The target is Lambda recombination protein, from a viral metagenome.

Target sequence, possibly a single domain of the protein: MKITKLDALFSRYVRLLADGRCGKCGKHVGYENLATAHFYGRIRHTVRWDIRNVVALCNPCHYWLDVNPLAKSSFMYEVLSKEEIRELNRIANLTTKDYPIDKEALVKKFREGIKRLWEE

Starting nanobody, numbered sequentially along the chain: QVQLVESGGGLVQSGDSLRLSCTASGRILGVTILGWYRQAPGKRRELVADIMGGSYIKYADSVKGRFTISRDNTKDTVYLQMNSLKPEDTAVYYCNAHRPAAYTDYWGKGTQVTVSS

Predicted structure:
């Protein structure tokens, strides 16, 4: 399974979950105008496809958080509980040896999730 | 962790008004989307209205112009003012809090609204 295919499927799933609404400003910009923004960068494979690690954002909000690290940290605490942040941080600091990623299971999960959301 | 409590439902006649309230107990995250859904017997739960940040509001087409959602930011309370009620508005109305990260939903137990002819 190619990582780029999994990334695309995950982004589609996350943007459908957001139902066209930016997760920071709340503006309804539509599915095609949302980007999937990562809290811990995509290099961290243990959390790369974790729905706690992402928010769907409009382009202006995505850019503003990318260039403002302190605001991004503050925003993370606005949208996740302290418990979720601790767990995400713990996982993000593991290797895929210690925290294996079953990419086929993820593909199945995201395909099923997309199908469910499309039928609603 | 978050508990949502609805109030204000009841039995009314066509043309009447009702105001629903939903108060969150527990910690609500600052960017939570608050909303109202309804479910009539034998039908799917459907969005009625939601609000994010006090200004970004969405209404179902069937309630536009009749229902108004508002939020009291100081009390973590969301309201649904329902005017010009019709029998087709009869349903259990649920309060919802939706998080823009982790995409978790919190649901209230619902309050019955019955509109007679």
């Amino acid at each position: 399974m190619k990582i780029t295919k999994l990334d695309a499927l995950f982004s589609r799933y996350v943007r459908l979950l957001a139902d066209g609404r930016c997760g920071k400003c709340g503006k309804h910009v539509g599915y095609e105008n949302l980007a999937t923004a990562h809290f811990y960068g995509r290099i961290r494979h243990t959390v790369r496809w974790d729905i706690r690690n992402v928010v769907a954002l409009c382009n202006p909000c995505h850019y503003w958080l990318d260039v403002n690290p302190l605001a991004k940290s503050s925003f993370m605490y606005e949208v996740l509980s302290k418990e979720e942040i601790r767990e995400l941080n713990r996982i993000a600091n593991l290797t895929t040896k210690d925290y294996p990623i079953d990419k086929e299971a993820l593909v199945k999960k995201f395909r099923e999730g997309i199908k469910r959301l499309w039928e609603e | 962790q978050v508990q949502l409590v609805e109030s204000g439902g009841g039995l009314v006649q066509s043309g009447d008004s009702l105001r629903l309230s939903c108060t969150a107990s527990g910690r609500i995250l600052g960017v939570t989307i608050l909303g109202w859904y309804r479910q009539a017997p034998g039908k799917r739960r459907e969005l009625v209205a939601d609000i994010m940040g006090g200004s970004y509001i969405k209404y179902a087409d069937s309630v536009k112009g009749r229902f108004t959602i508002s939020r009291d930011n100081t009390k973590d309370t969301v309201y649904l003012q329902m005017n010009s009620l019709k029998p087709e508005d009869t349903a259990v109305y649920y309060c919802n809090a939706h998080r823009p990260a982790a995409y978790t939903d919190y649901w209230g137990k619902g309050t019955q609204v019955t509109v007679s002819s």

All the structures and outcomes described here are model predictions, and none comes from an experiment.

The first variant is Leu29Lys + Tyr56Arg. In the starting design, our baseline, CDR1's Leu29 rests against the target's Val79 and Leu80. CDR2's Tyr56 lies along the target's Cys25, Gly26 and Lys27, with its backbone hydrogen-bonded to the target's Arg21. The pair is predicted to weaken binding greatly, and no reliable complex emerges. Lysine may suit the hydrophobic patch poorly, and arginine would bring positive charge to an already basic loop.

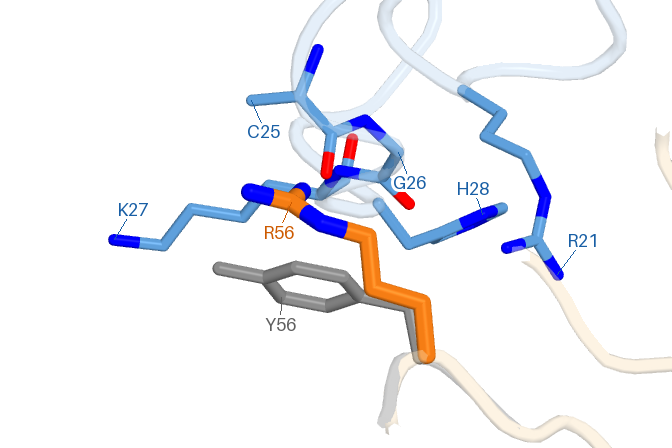
Tyr56Arg overlaid on the baseline pose near target Arg21 and Cys25 to His28, with the old side chain gray, the new one orange and target residues blue. Throughout, dashed lines are the polar contacts of just the one model drawn; the text goes by what most predictions agree on, which may be fewer bonds.

Leu29Ile + Tyr56Asp changes the same residues, with their contacts to the target's Val79, Leu80, Arg21 and Cys25 to Lys27. It seems to diminish predicted affinity sharply, and the nanobody's placement becomes uncertain. Since both charges at position 56 have now fared badly, repulsion alone is an unlikely explanation. Lost ring packing or isoleucine's different shape could matter.

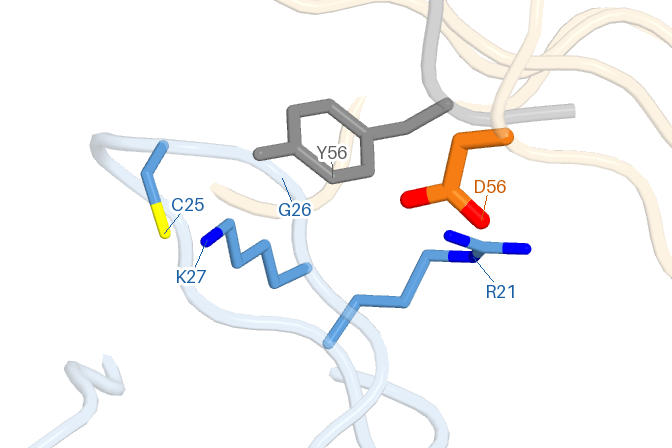
Tyr56Asp beside target Arg21, Cys25, Gly26 and Lys27.

Next is Leu29Phe + Val31Pro + Ala101Ser. The original residues all touch the target's Val79, with Val31 also meeting Glu78, and Leu29 and CDR3's Ala101 meeting Leu80. Introduce these substitutions and what you get is a steep decline in predicted binding, with no dependable pose. Proline lacks a backbone NH and may distort CDR1, while serine adds polarity to a nonpolar contact.

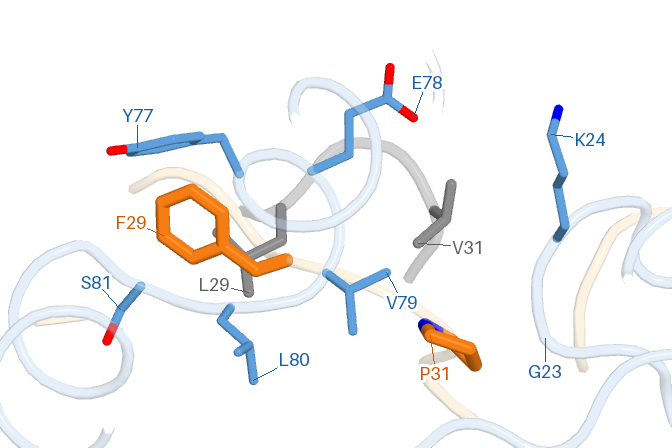
Leu29Phe and Val31Pro near target Gly23, Lys24 and Tyr77 to Ser81.

In Lys58Arg + Tyr103Phe, the outgoing lysine forms a salt bridge with the target's Asp19. The tyrosine sits against the target's Val14, Leu17 and Ala18 and hydrogen-bonds to the backbone of its Ala56. The pair improves predicted binding and becomes the baseline. Arg58 keeps the salt bridge and reaches the target's His28, despite approaching the like-charged Arg21. Phe103 keeps the helix packing but gives up the hydrogen bond. Arginine's broader contact or phenylalanine's fit to a nonpolar surface could account for the gain.

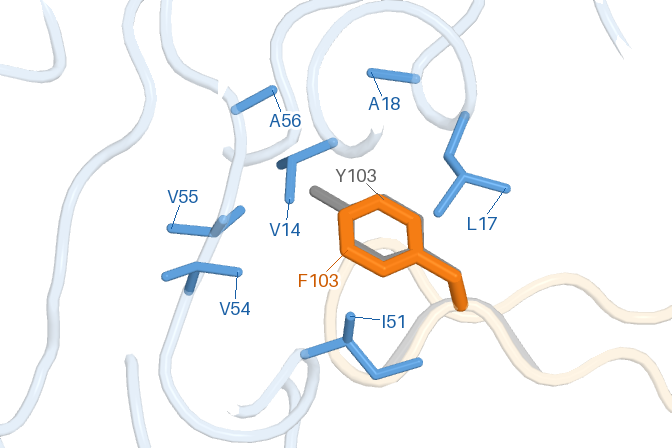
Tyr103Phe among target Val14, Leu17, Ala18, Ile51 and Val54 to Ala56.

Tyr56Ala + Arg58Lys removes the ring lying along target Cys25 to Lys27 and the arginine touching target Asp19 and His28. This seems to cut predicted affinity severely, leaving no trustworthy complex. Lysine supported a pose in the starting design, so suspicion falls more on alanine, which offers little packing and no side-chain hydrogen bonds.

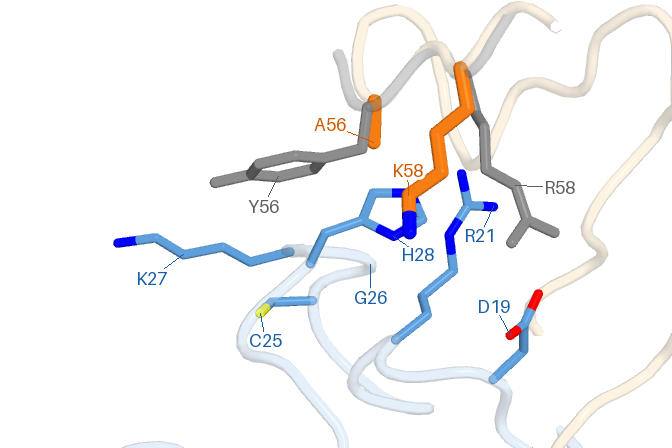
Arg58Lys and Tyr56Ala overlaid on the baseline pose near target Asp19, Arg21 and Cys25 to His28.

Ile33Val + Met52Phe alters the nanobody's contacts with the target's Arg21, which both old residues touch. Met52 also meets target Gly23, Lys24 and Gly26. Make these substitutions and the result is a large drop in predicted binding. Val33 still touches Arg21, but Phe52 contacts only Cys25 and Gly26. Backbone hydrogen bonds also vanish, from nanobody Val31 to target Glu78 and from nanobody Ala102 to target Ile51. A rigid ring may follow this loop less well than flexible methionine, shifting the whole nanobody.

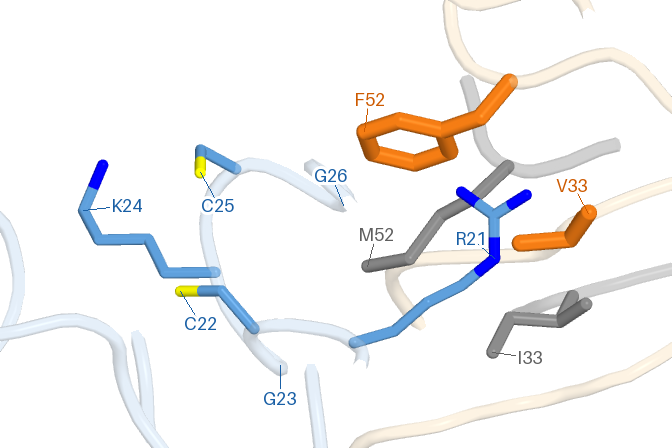
Met52Phe and Ile33Val against the target stretch from Arg21 to Gly26.

Met52Gln + Arg58Lys again replaces the methionine on the target's Arg21 to Gly26 loop, along with the arginine paired with target Asp19. The model predicts much weaker binding and cannot settle on a pose. Glutamine is about as long as methionine, so its polar tip may be the difficulty, though losing Arg58 may contribute.

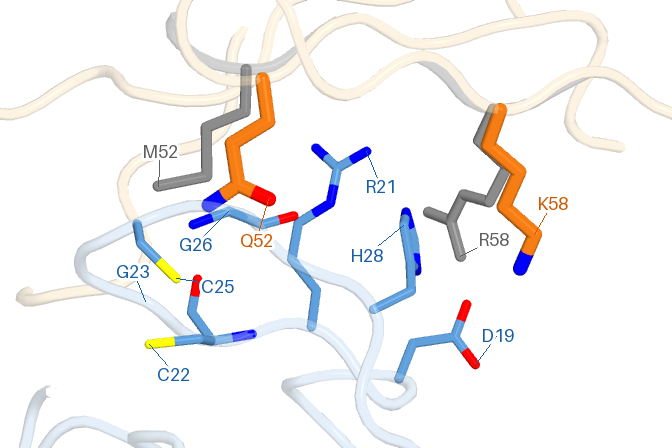
Met52Gln and Arg58Lys overlaid on the baseline pose near target Asp19, Arg21, Gly23, Gly26 and His28.

Leu29Asn + Met52Trp + Tyr56Glu changes the leucine on target Val79 and Leu80 and both residues covering the target loop from Arg21 to Lys27. It seems to lower predicted affinity. Asn29 only grazes the target's Leu80 and Ser81, and nanobody Gly30 and Val31 lose their backbone hydrogen bonds to target Glu78. Trp52 spreads over Gly23 to Gly26, while Glu56 retains the backbone bond to Arg21 and touches Gly26 and Lys27. With that loop still covered, a loosened CDR1 is a plausible cause.

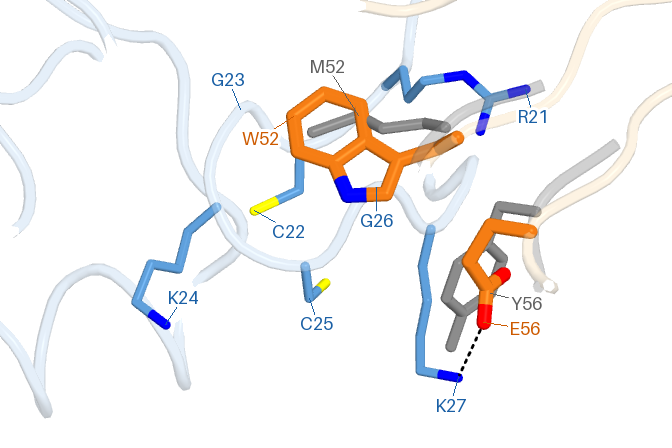
Met52Trp and Tyr56Glu along target Arg21 to Lys27.

Now consider Leu29Thr + Arg99Glu + Pro100Phe. Leu29 lies on the target's Val79 and Leu80, and Pro100 on its Gly23. Arg99 hydrogen-bonds to the target's Val79 backbone and forms a salt bridge with its Glu84. Introduce these and what you get is a major decline in predicted binding, without a credible pose. Charge reversal is an obvious suspect, since Glu99 would face another glutamate, but the other substitutions also reshape contacts.

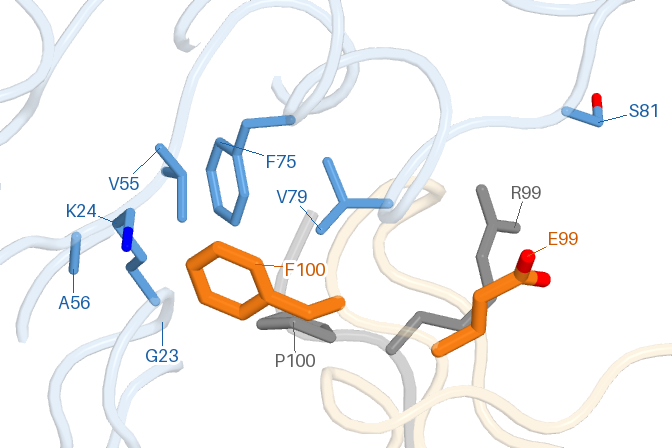
Pro100Phe and Arg99Glu overlaid on the baseline pose near target Gly23, Lys24, Val55, Phe75 and Val79.

Asp50Glu + His98Ser + Pro100Trp replaces an aspartate salt-bridged to target Arg21, a histidine brushing target Leu17 and the proline on target Gly23. The combination weakens predicted binding considerably, and the pose is unresolved. Glutamate preserves the charge but may overshoot the salt bridge, and tryptophan may be too bulky at position 100.

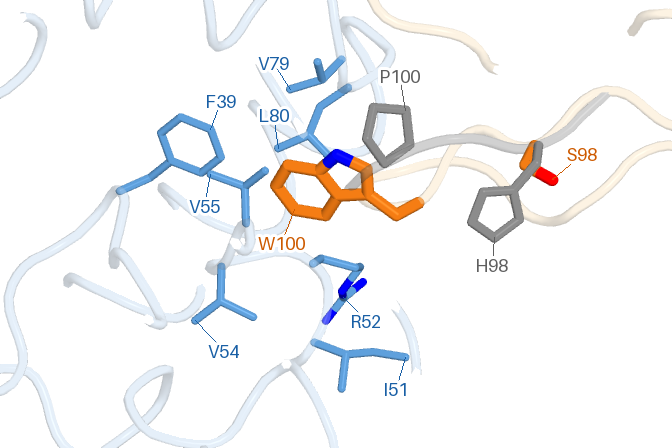
Pro100Trp and His98Ser overlaid on the baseline pose near target Phe39, Ile51, Arg52, Val55, Val79 and Leu80.

The next variant is Val31Ser + His98Tyr + Ala101Val. Val31 contacts the target's Glu78 and Val79, including a backbone bond to the former. His98 hardly reaches target Leu17, and Ala101 touches target Val79 and Leu80. The variant seems to enhance predicted affinity, and all three substitutions enter the baseline. Ser31 trades its old contacts for a hydrogen bond to the target's Gly23 backbone, and Tyr98 bonds to the Leu17 backbone. Val101 additionally reaches target Val55, while Phe103 picks up target Ile51. Well-placed hydroxyls and fuller hydrophobic packing probably help, though their shares cannot be separated.

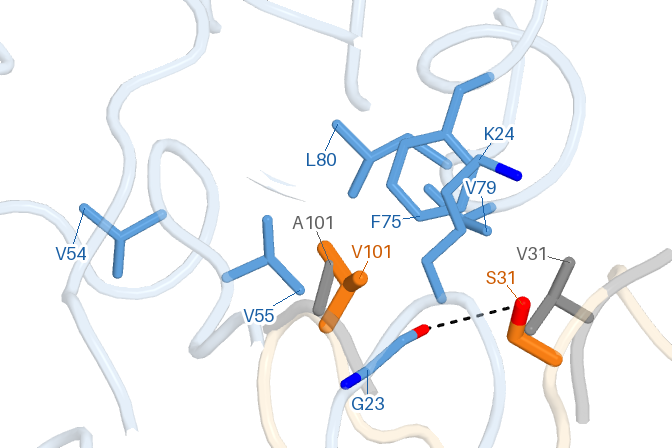
Ala101Val and Val31Ser near target Gly23, Lys24, Val55, Phe75, Val79 and Leu80.

Ile33Val + Pro100Leu changes the isoleucine against target Arg21 and the proline against target Gly23. Put these in and you get a large improvement in predicted binding, so both join the baseline. Val33 maintains its contact, and Leu100 spans the target's Ala18, Arg21 and Gly23. Ser31 gains contact with target Val79, while Met52 withdraws from Arg21 and Gly23. Leucine appears to fill space that proline left open, perhaps with room provided by the smaller valine. Ile33Val also appeared alongside Met52Phe, so its effect is hard to judge apart from its partners.

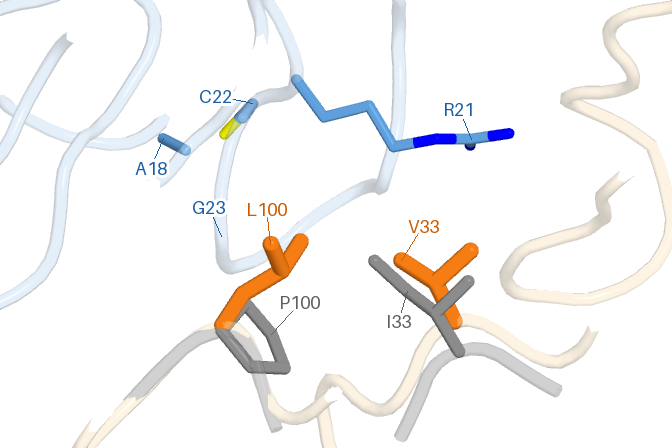
Pro100Leu and Ile33Val beside target Ala18, Arg21, Cys22 and Gly23.

Tyr56Ser + Ala102Gly shrinks the residue lying along target Cys25 to Lys27 and the alanine touching target Arg52. The pair has essentially no effect on predicted binding, and the baseline stays. Ser56 keeps the backbone bond to the target's Arg21 and adds hydrogen bonds to Arg21 and the Gly26 backbone. Met52 regains Arg21 and Gly23, while Gly102 only skims target Ile51 and Arg52. The new bonds may offset lost packing, which suggests that position 56 need not be aromatic in this background.

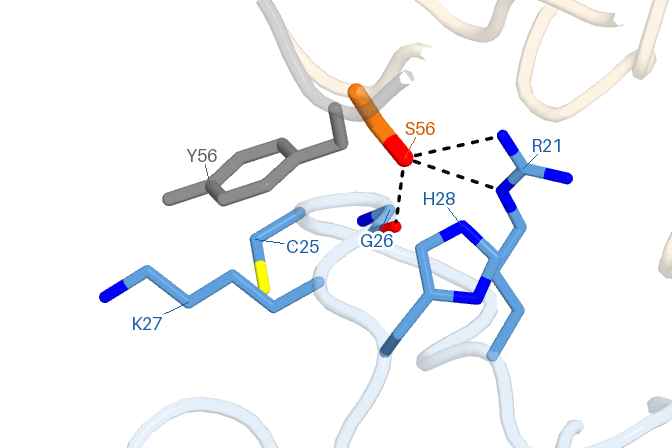
Tyr56Ser near target Arg21 and Cys25 to His28.

In Ile51Asn + Tyr98Phe + Leu100Glu, the nanobody's own Ile51 starts with only a glancing contact to target Arg21. Tyr98 bonds to the target's Leu17 backbone, and Leu100 covers its Ala18, Arg21 and Gly23. The variant seems to diminish predicted affinity drastically, with no convincing pose. Phenylalanine cannot make tyrosine's hydroxyl bond, and glutamate puts charge where leucine packed. Asparagine might also disturb the nanobody's core, into which this isoleucine usually points.

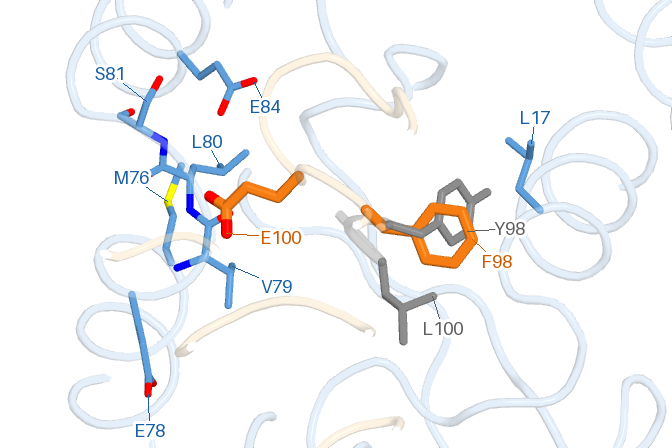
Leu100Glu and Tyr98Phe overlaid on the baseline pose near target Leu17, Glu78 to Ser81 and Glu84.

Leu29Tyr + Leu100Val replaces one leucine touching target Val79 to Ser81 and another touching target Ala18, Arg21 and Gly23. Introduce them and what you get is a decline in predicted binding. Tyr29 keeps the same partners, but Val100 loses Ala18 and Arg21, contacting Gly23 and Val79. Met52 recovers Arg21 and Gly23, yet Ser31, Arg58 and Phe103 lose target Val79, His28 and Ile51, respectively. Valine may be too short to do leucine's job, although the larger Tyr29 could also shift the fit.

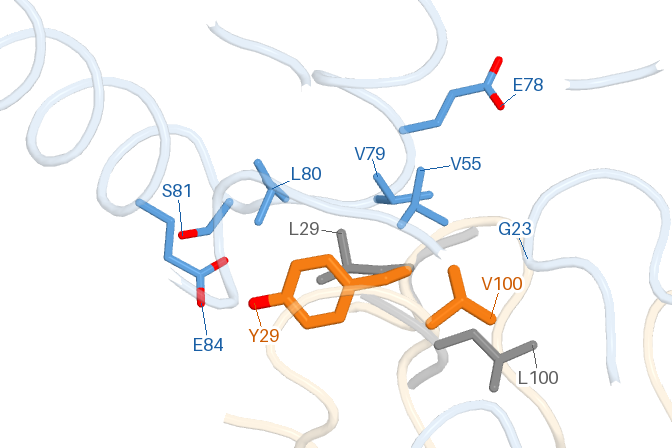
Leu29Tyr and Leu100Val near target Gly23, Val55, Glu78 to Ser81 and Glu84.

Gly30Val + Arg99Ala + Val101Ile involves the glycine whose backbone bonds to target Glu78 and the arginine engaging target Val79 and Glu84. Val101 nestles among the target's Phe39, Val55, Val79 and Leu80. The combination is predicted to weaken binding substantially. Val30 keeps the backbone bond and adds packing on Glu78 and Val79, but Ala99 has no lasting contact and Ile101 loses Phe39. Leu29, Ser31 and Arg58 also shed contacts. Extra packing apparently cannot make up for arginine's missing polar interactions, though isoleucine may share responsibility.

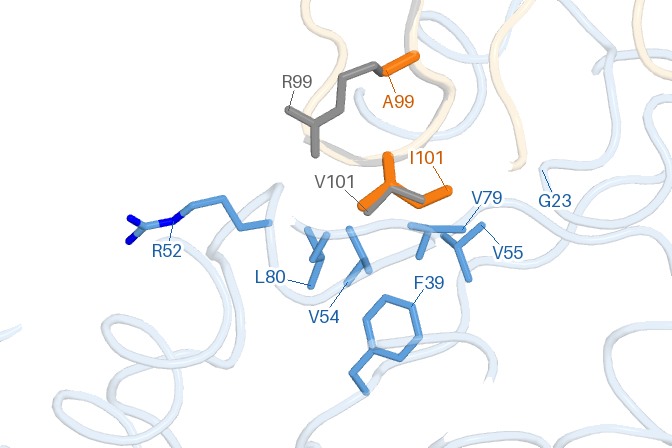
Val101Ile and Arg99Ala near target Gly23, Phe39, Arg52, Val55, Val79 and Leu80.

Arg99Tyr + Val101Ile again replaces the arginine paired with target Glu84 and the valine among target Phe39, Val55, Val79 and Leu80. Predicted affinity seems to fall steeply, and the complex cannot be placed with confidence. Tyrosine offers bulk and a hydroxyl but no salt bridge. Each replacement of Arg99 has accompanied a large loss, which suggests that its charge matters, although it was never changed alone.

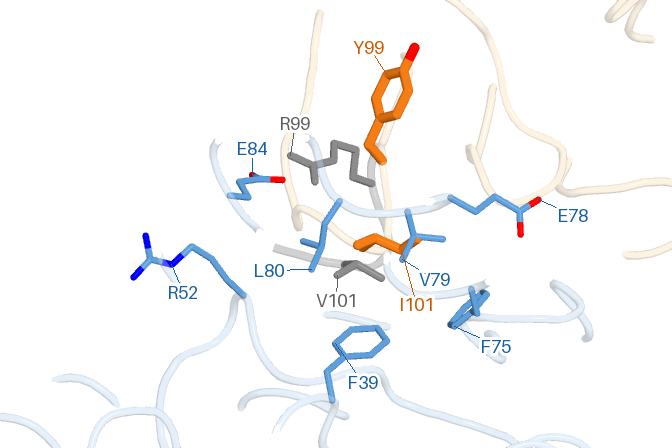
Val101Ile and Arg99Tyr overlaid on the baseline pose near target Phe39, Arg52, Val79, Leu80 and Glu84.

Ser31Leu + Tyr56Phe removes hydroxyls from both positions. Ser31 bonds to the target's Gly23 backbone and touches its Val79, while Tyr56 contacts target Arg21 and Cys25 to Lys27. Make these substitutions and you get a pronounced decline in predicted binding. Leu31 touches the target's Gly23, Lys24, Phe75 and Val79 but loses the hydrogen bond. Phe56 keeps the ring packing without the backbone bond to Arg21, and Leu100 slips off target Ala18. Since that Arg21 bond does not use tyrosine's hydroxyl, its loss suggests a shifted pose, perhaps from crowding by Leu31.

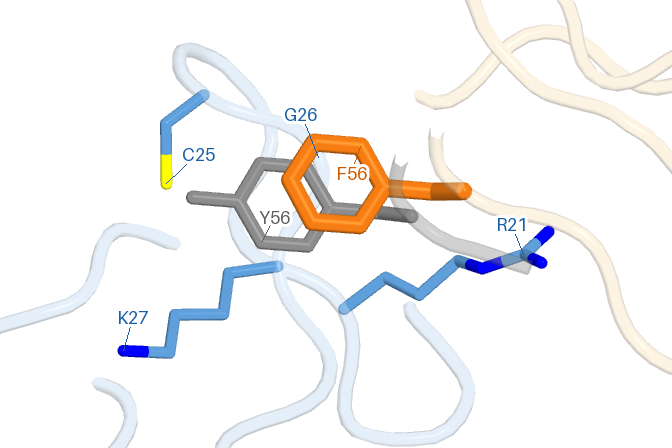
Tyr56Phe beside target Arg21, Cys25, Gly26 and Lys27.

The best design overall is the baseline carrying Val31Ser + Ile33Val + Lys58Arg + His98Tyr + Pro100Leu + Ala101Val + Tyr103Phe. It is predicted to bind far better than the starting nanobody, with a confidently modelled interface.

Final sequence: QVQLVESGGGLVQSGDSLRLSCTASGRILGSTVLGWYRQAPGKRRELVADIMGGSYIRYADSVKGRFTISRDNTKDTVYLQMNSLKPEDTAVYYCNAYRLVAFTDYWGKGTQVTVSS

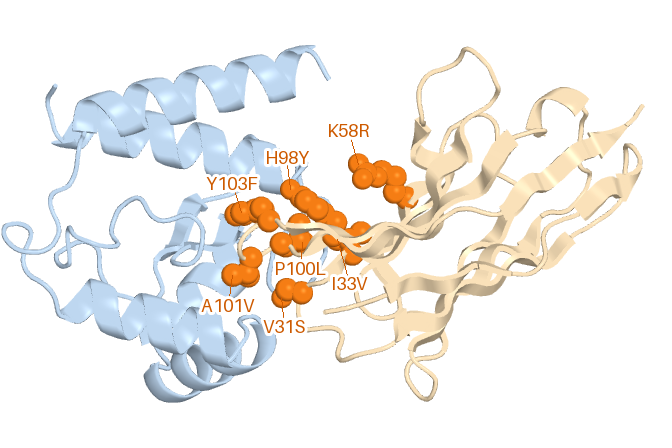
The whole final complex, with the target pale blue, the nanobody pale orange and side chains that differ from the start shown as orange spheres.

For this target, the predictions favor closely fitted nonpolar side chains, especially in CDR3. Leu100 covers the target's Ala18, Arg21 and Gly23, Val101 fits among its Phe39, Val55, Val79 and Leu80, and Phe103 lies against its Val14, Leu17, Ala18 and Ile51. Leu29 covers target Val79 to Ser81, while Val33 and flexible Met52 meet the target's Arg21 and Gly26, respectively.

Around this packing, the predictions favor complementary charges: Asp50 for target Arg21, Arg58 for target Asp19 and Arg99 for target Glu84. Hydrogen bonds to the target's backbone come from Ser31 at Gly23, Tyr98 at Leu17 and Gly30 at Glu78. Position 56 accepts tyrosine or, alongside Gly102, serine, both preserving the backbone bond to target Arg21.

The modelled results argue against replacing Leu29, Met52 or Arg99, putting charge at 56, enlarging Ser31 or Val101, or using aromatic, acidic or shorter residues in place of Leu100. Because every variant combines substitutions, these preferences are inferences about individual positions, and all await experimental testing.